# Shaping a minibinder interface against a DUF3168 protein

The target was a DUF3168 domain-containing protein from unclassified Acidithiobacillales.

Target sequence: MTLEEAIRGVLIASGAVGVRIEQRINPVGEAVDRELPAIVYERISGPHDYTSDGDAGHYVVRLQLTCLADNYDDAVGLALMVKTVLTSYVGQVENITIQHIAIDNELDLPIGRADNEQSMAFGRVLDIIVWHT

Starting minibinder sequence: NNKKSGKKLSLEEKVERIKQVLENAIITAKQFIKTGPLLTEYYIPKIEEAAGESEEAVKEAVKRFIKQLKLLAKSVKKFVKKMIKEIEEILAQ

Computed backbone of the complex, before any changes:
């Protein structure tokens, strides 16, 4: 399984996030139902990221999570719940051991009409860094 | 007799599954409690900034904070209902 799939699983299984979004966590660019609230994720490629000790499959990965809702306050609230769940989490998902998650940056996503002129969505973007084996 | 159907669980299996539900509930409760400080860290500076602008700006910022507390309470209630249902389903097997 990929780290993204493990993070998706942590969020879906969490009581705090899962009750709001149910199963609506998907990779950016997938053709999915636009029901809100939802989360989209994308791996952010940095320069060669796993330099912690360089052996035994230690990895440092940067992910972008976009928390989407039909109003600004709900997008903020979802992002706060996601931060709580992720920064509280240390554990194992199948064969991936998550050692640490940090919130690197947080910003509002300007919501245009690129998605749908009848569907207004507000986004709050979390850039996270995950240390894992 | 606990093995007569494909979905029958022994009492020991039921207890183990309920234990897992309760362990997840404790983790989730801790996450809900930790959300409070994050809400204050986000909203207190906005309320302070609004105090430099107008009373109406303060009122608006406080309203938005209260909305987040209501949303948190709703999430807690929904989670408790889900947990109770899970336990009832385990006991019925």
């Amino acid at each position: 399984m990929t780290l993204e799939e493990a993070i998706r699983g942590v969020l879906i299984a969490s009581g705090a996030v899962g009750v709001r979004i149910e199963q609506r966590i998907n990779p950016v660019g997938e053709a999915v139902d636009r029901e809100l609230p939802a989360i989209v994720y994308e791996r952010i490629s940095g320069p060669h990221d796993y330099t912690s000790d360089g052996d035994a499959g230690h990895y440092v990965v940067r992910l972008q999570l976009t928390c989407l809702a039909d109003n600004y306050d709900d997008a903020v609230g979802l992002a706060l719940m996601v931060k709580t769940v992720l920064t509280s989490y240390v554990g194992q998902v199948e064969n991936i051991t998550i050692q640490h998650i940090a919130i690197d940056n947080e910003l509002d996503l300007p919501i245009g009409r690129a998605d749908n002129e009848q569907s207004m969505a507000f986004g709050r973007v979390l850039d996270i860094i995950v240390w894992h084996t | 007799n606990n093995k007569k159907s494909g979905k029958k669980l022994s009492l020991e299996e039921k207890v183990e599954r309920i234990k897992q539900v309760l362990e997840n509930a404790i983790i989730t409760a801790k996450q809900f409690i930790k959300t409070g400080p994050l809400l204050t860290e986000y909203y207190i500076p906005k309320i302070e900034e609004a105090a430099g602008e107008s009373e109406e700006a303060v009122k608006e910022a406080v309203k938005r904070f209260i909305k987040q507390l209501k949303l948190l309470a709703k999430s807690v209630k929904k989670f408790v209902k889900k947990m109770i249902k899970e336990i009832e389903e385990i006991l019925a097997q």

All structures and changes in binding described here were computed, not measured.

## The two helices of the binder

The Phe32→Leu, Lys67→Arg and Leu72→Lys variant of the binder lost predicted affinity against the starting design, which served as the template, the best design so far. It shrank a hydrophobic side chain in helix 1 and added a positive charge to helix 2. Neither design could be placed reliably on the target, so contacts could not explain the loss.

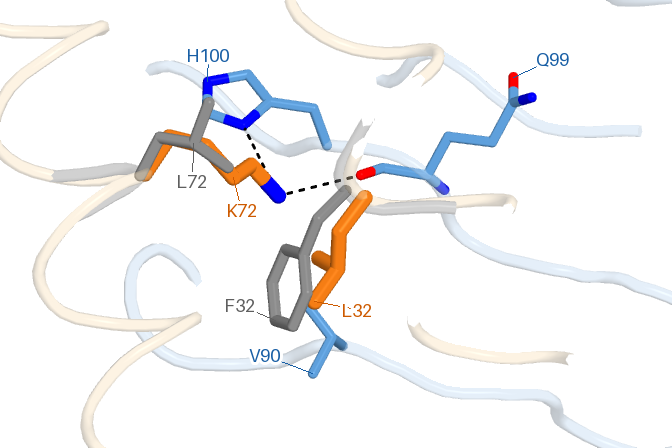
Leu72→Lys and Phe32→Leu near target Val90, Gln99 and His100, with the old binder overlaid on the new pose, old side chains gray, new ones orange and target residues blue. Here and below, any dashes link polar atoms that lie close in one sampled model; the text follows the consensus of the predictions, so the two can differ.

Modelling Tyr43→Arg gave impaired binding to the target. An aromatic ring in helix 1 became a flexible, positively charged side chain, but the binder's placement remained uncertain, and the substitution was dropped.

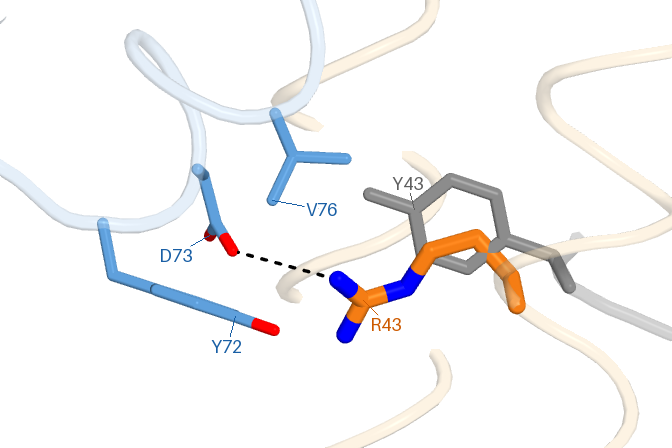
Tyr43→Arg, with target Tyr72, Asp73 and Val76.

With Gln31→Pro, Leu38→Phe and Lys67→Arg made together, binding was expected to be poorer. Proline cannot donate a backbone hydrogen bond and may have disturbed helix 1. Without a dependable pose or separate tests, however, no single substitution could be blamed.

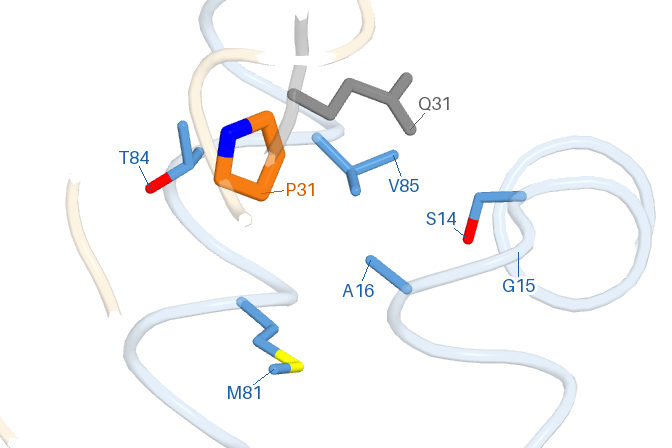
Gln31→Pro, with target Ser14, Gly15, Ala16, Met81, Thr84 and Val85.

Computed against the template, Phe32→Tyr was negative for binding. It added only a hydroxyl to a ring in helix 1, and neither model was certain enough to show what that ring faced.

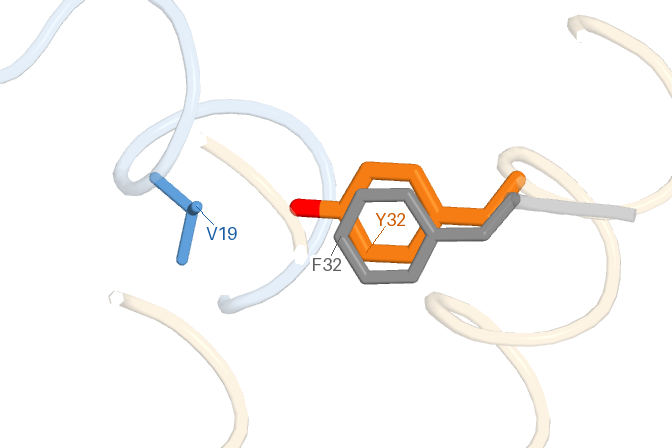
Phe32→Tyr and target Val19, with the old binder overlaid on the new pose.

The Gln68→Arg variant lost affinity in the prediction. A neutral amide in helix 2 gave way to a longer, charged group, again with no trustworthy contacts to interpret. The starting design remained the template.

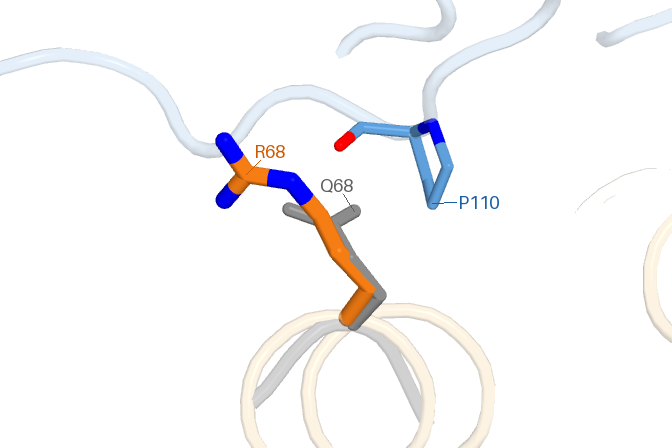
Gln68→Arg and target Pro110, with the old binder overlaid on the new pose.

For Asn24→Gln, the model returned essentially unaltered binding. The amide side chain in helix 1 grew by one methylene but made no lasting contact with the target, and it was not carried forward.

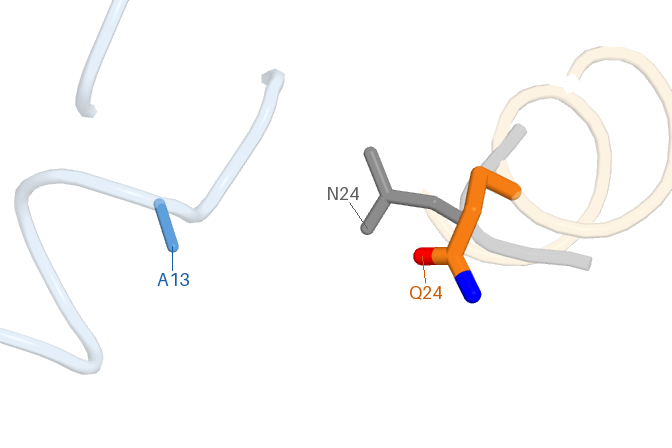
Asn24→Gln, with target Ala13.

With Phe32→Trp, binding was predicted to be poorer. Like tyrosine, this larger aromatic residue did worse than phenylalanine, although the unsettled pose gave no structural reason. The binder kept Phe32.

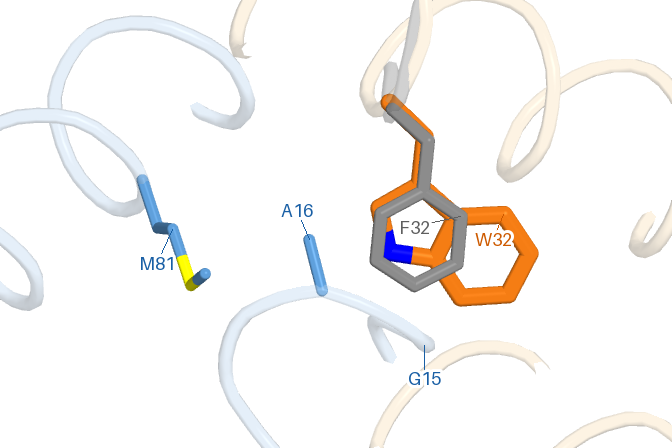
Phe32→Trp, with target Gly15, Ala16 and Met81.

The computed effect of Leu39→Asn, Arg64→Leu and Leu71→Ala was negative for binding. The set removed a leucine from each helix and exchanged a positive charge for a hydrophobic group. No credible binding arrangement emerged to explain the result, and all three were discarded.

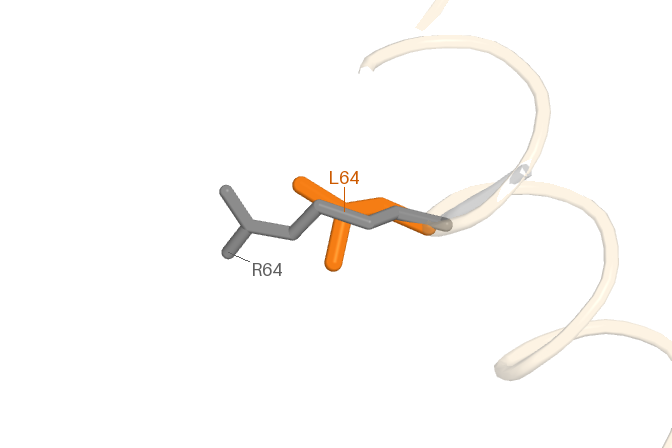
Arg64→Leu, with the old binder overlaid on the new pose and no target residue near enough to draw.

## Around binder position 31

The Gln31→His variant gained a great deal of predicted affinity. Where the template had lacked a settled position, this binder had a defined one: His31 in helix 1 rested against target Thr84 and Val85 and formed a hydrogen bond with target Ser88. Glutamine can also form hydrogen bonds, but histidine carries its polar atoms on a flat, rigid ring. That combination probably suited a patch where methyl groups lay beside a serine hydroxyl. This variant became the template.

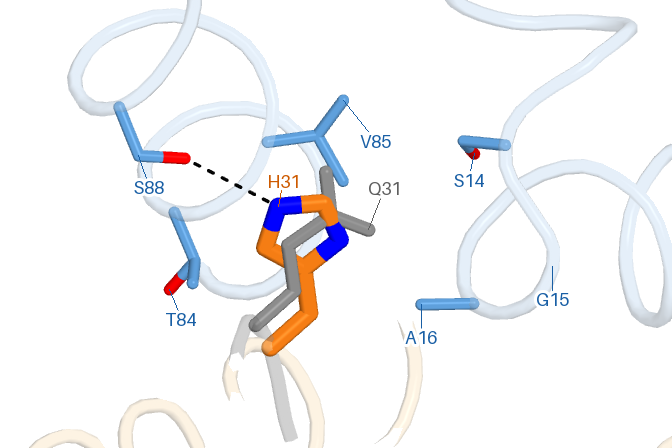
Gln31→His, with target Ser14, Gly15, Ala16, Thr84, Val85 and Ser88.

Modelling His31→Ala gave severely impaired binding, and the defined pose disappeared. A methyl group could not reproduce the hydrogen bond to target Ser88 and presumably covered much less of target Thr84 and Val85. Alanine favors helices, so the loss suggested that histidine mattered for its contacts rather than for helix stability.

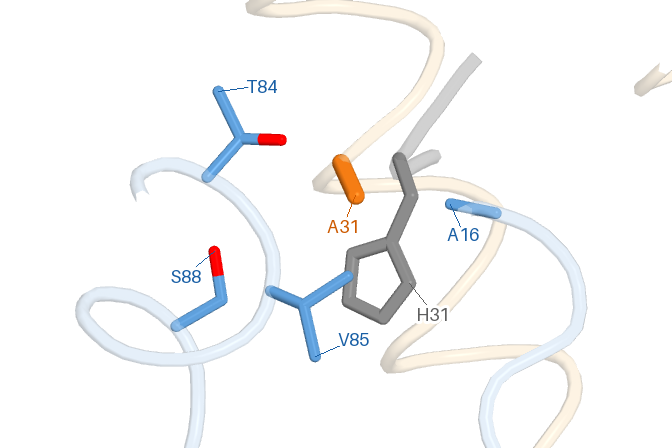
His31→Ala, with target Ala16, Thr84, Val85 and Ser88.

With Thr28→Ile, Gln68→Leu and Leu72→Tyr, binding was expected to be far poorer. In the template, binder Thr28 lay against target Gly15, binder Gln68 touched target Asp73 and hydrogen-bonded to target Asp74, and binder Leu72 only grazed target Arg20 and Met81. The variant could no longer be placed reliably. Leucine could not supply the glutamine's hydrogen bond, and the other two side chains may have been too bulky, but these effects were not separated.

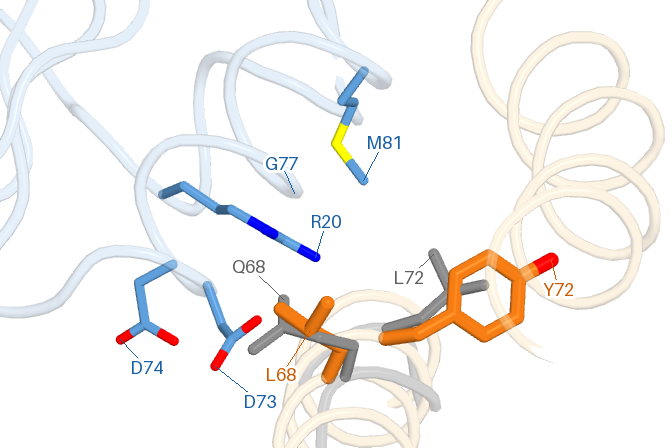
Gln68→Leu and Leu72→Tyr, with the variant overlaid on the earlier pose beside target Arg20, Asp73, Asp74, Gly77 and Met81.

Computed against the template, His31→Gly was strongly negative for binding. No side chain remained to meet target Thr84, Val85 or Ser88, and the pose became uncertain. Glycine can also loosen a helix, but the similar result with alanine made the missing ring the simpler explanation. The template kept His31.

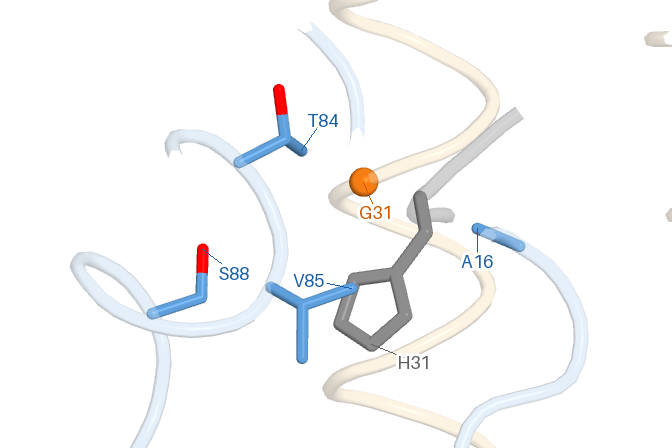
His31→Gly, with target Ala16, Thr84, Val85 and Ser88.

## Along the binder's second helix

The Arg64→Gln variant lost much of its predicted affinity and was set aside. Binder Arg64 had both leaned on target Asp73 and formed a salt bridge with it. Glutamine still touched the aspartate but, being neutral, could not pair with its charge. Because contact survived while the salt bridge did not, the positive charge was probably what counted.

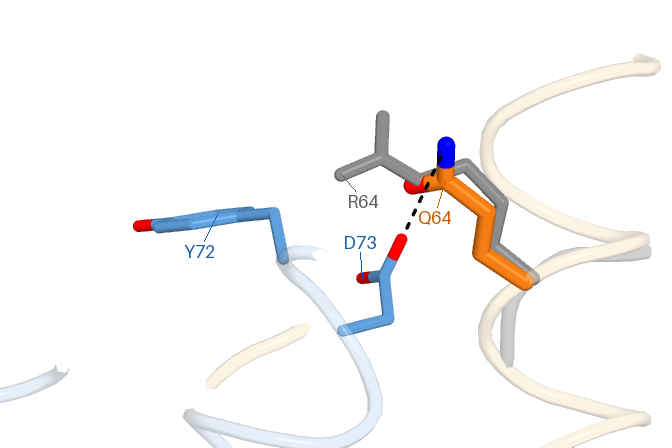
Arg64→Gln, with target Tyr72 and Asp73.

For Ser75→Asp, the model returned improved binding. The binder's serine had hydrogen-bonded to target Arg20, whereas the aspartate formed a salt bridge with it and sat against both that arginine and target Val19. On the other helix, binder His31 gained contact with target Ala16. A carboxylate complements arginine in both charge and geometry, which plausibly explained the gain. Asp75 joined His31 in the template.

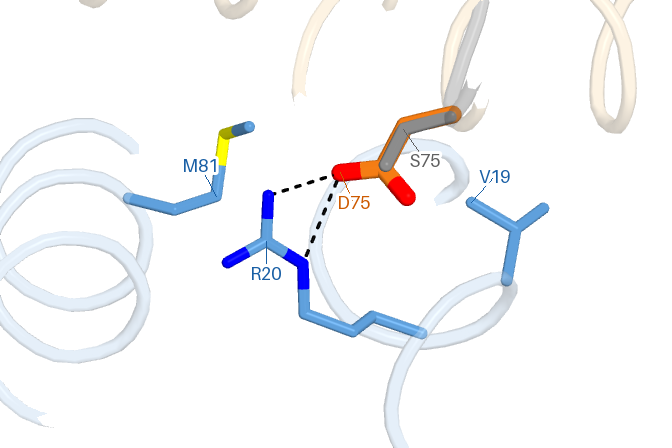
Ser75→Asp, with target Val19, Arg20 and Met81.

With Val80→Ile, binding was predicted to be comparable. Neither side chain made a persistent contact with the target, so the extra carbon apparently had nothing to add to the interface. The binder retained Val80.

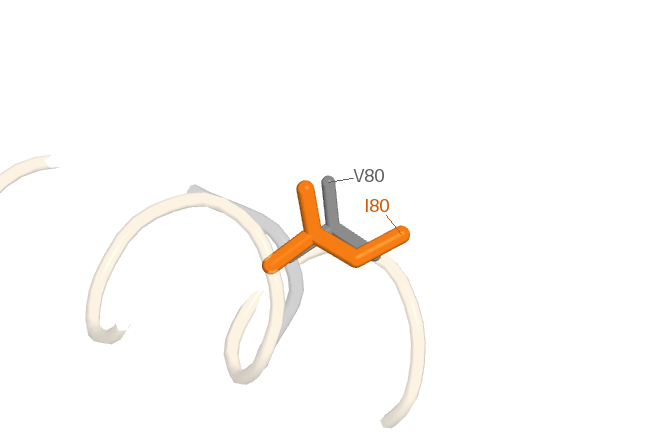
Val80→Ile, with no target residue near enough to draw.

## Binder positions facing the target's helices

The computed effect of His31→Ser, Thr35→Val and Gln68→His was strongly negative for binding, and the pose lost its definition. In the template, His31 had met target Ala16, Thr84, Val85 and Ser88. Binder Thr35 had lain against target Leu80 and Met81 and hydrogen-bonded to target Thr84, while binder Gln68 had engaged target Asp73 and Asp74. Earlier results made removal of the ring at position 31 a plausible cause, but this rejected variant could not establish what each substitution did.

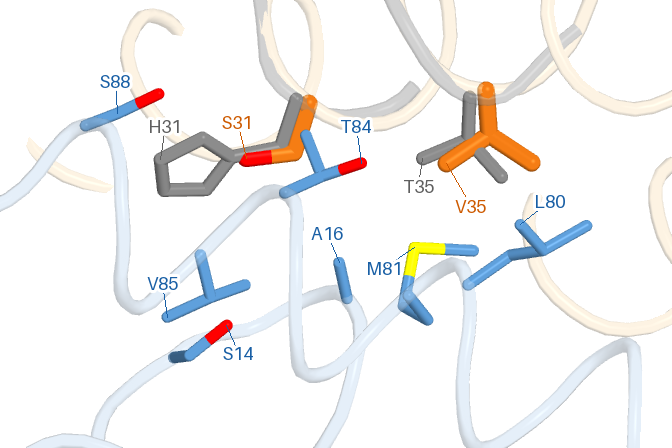
His31→Ser and Thr35→Val, with target Ser14, Ala16, Leu80, Met81, Thr84, Val85 and Ser88.

The Tyr43→Glu variant suffered a large loss of predicted affinity. Binder Tyr43 had rested on target Asp73 and hydrogen-bonded to it. Glutamate instead brought a negative charge close to that aspartate, and binder Arg64 lost its close packing against the same residue. Repulsion between the carboxylates was a likely cause, perhaps compounded by removal of the ring. The template was unchanged.

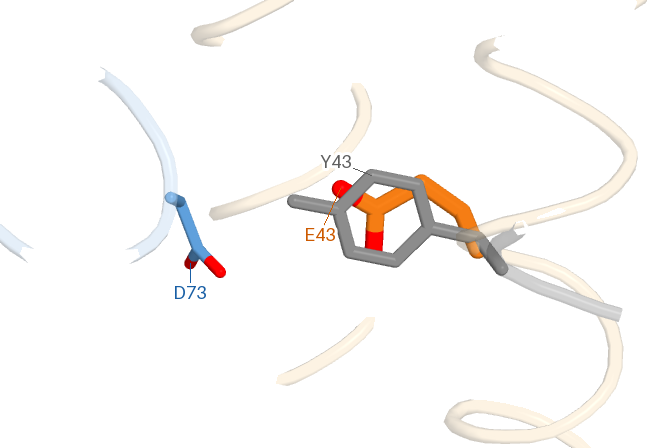
Tyr43→Glu, with target Asp73.

Modelling Phe79→Tyr left binding about the same. Either ring, projecting from helix 2, lay over target Gly15 and Val19, and the added hydroxyl made no new contact. The ring itself seemed to be what this nonpolar patch needed, and the variant did not replace the template.

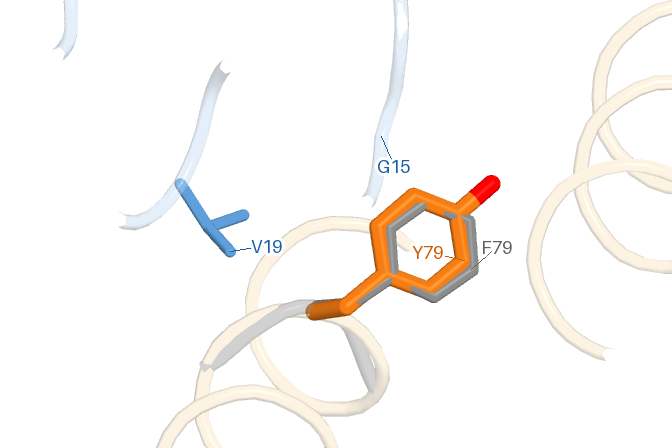
Phe79→Tyr, with target Gly15 and Val19.

With Thr35→Val, Tyr43→Phe and Phe79→Tyr together, binding was expected to be better. Binder Val35 gave up threonine's hydrogen bond to target Thr84 and its contact with target Leu80, and nestled against target Met81 and Thr84. Binder Phe43 still touched target Asp73 but no longer hydrogen-bonded to it, while binder Tyr79 stayed over target Gly15 and Val19.

Neighboring residues gained contacts too. Binder Tyr42 met target Tyr72 and hydrogen-bonded to target Asp73, possibly taking over from the hydroxyl removed at position 43, and binder Lys78 formed a salt bridge with target Glu22. Phe79→Tyr had been neutral alone, which pointed toward the other two substitutions or the combination, though none could be credited individually. All three were kept.

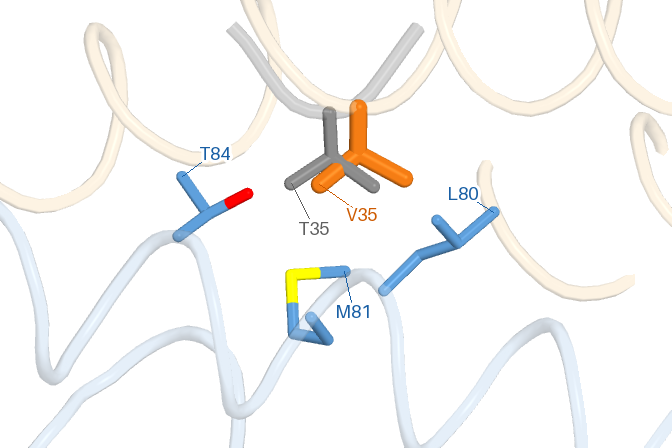
Thr35→Val, with target Leu80, Met81 and Thr84.

## The interface as a whole

The best design carried Gln31→His, Thr35→Val, Tyr43→Phe, Ser75→Asp and Phe79→Tyr. It was predicted to bind far better than the starting design, and its interface was modelled with confidence.

Final sequence: NNKKSGKKLSLEEKVERIKQVLENAIITAKHFIKVGPLLTEYFIPKIEEAAGESEEAVKEAVKRFIKQLKLLAKDVKKYVKKMIKEIEEILAQ

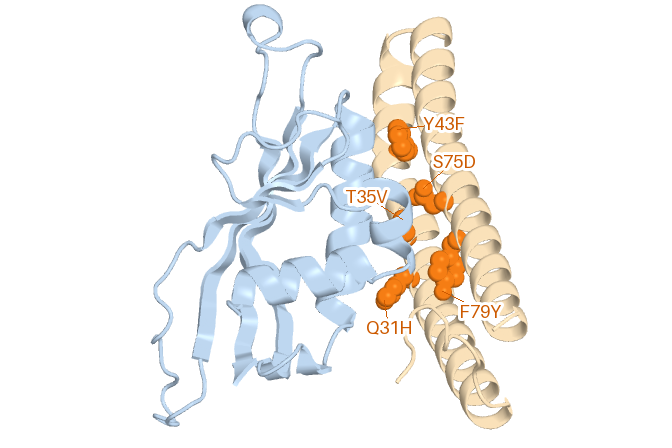
The whole final complex, with the target pale blue, the binder pale orange and side chains that differ from the start as orange spheres.

Above all, the predictions favored histidine at binder position 31, where its ring covered target Ala16, Thr84 and Val85 and hydrogen-bonded to target Ser88. Mostly nonpolar contacts surrounded it: binder Thr28 met target Gly15, binder Phe32 and Val35 shared target Met81, and binder Leu38 and Leu39 covered target Leu80. Their individual contributions to this interface were not isolated. At binder position 79, either phenylalanine or tyrosine served against target Gly15 and Val19.

The predictions also favored complementary charges. The clearest cases were a positive side chain at binder position 64 for target Asp73 and a negative one at binder position 75 for target Arg20. In the final model, binder Lys67 and Gln68 also engaged target Asp74, binder Lys78 paired with target Glu22, and aromatic residues at binder positions 42 and 43 lay beside target Asp73.

The choices to avoid, as far as the predictions showed, were a small side chain at binder position 31, a neutral replacement for binder Arg64, and an acidic side chain at binder position 43, next to the target's own negative charge.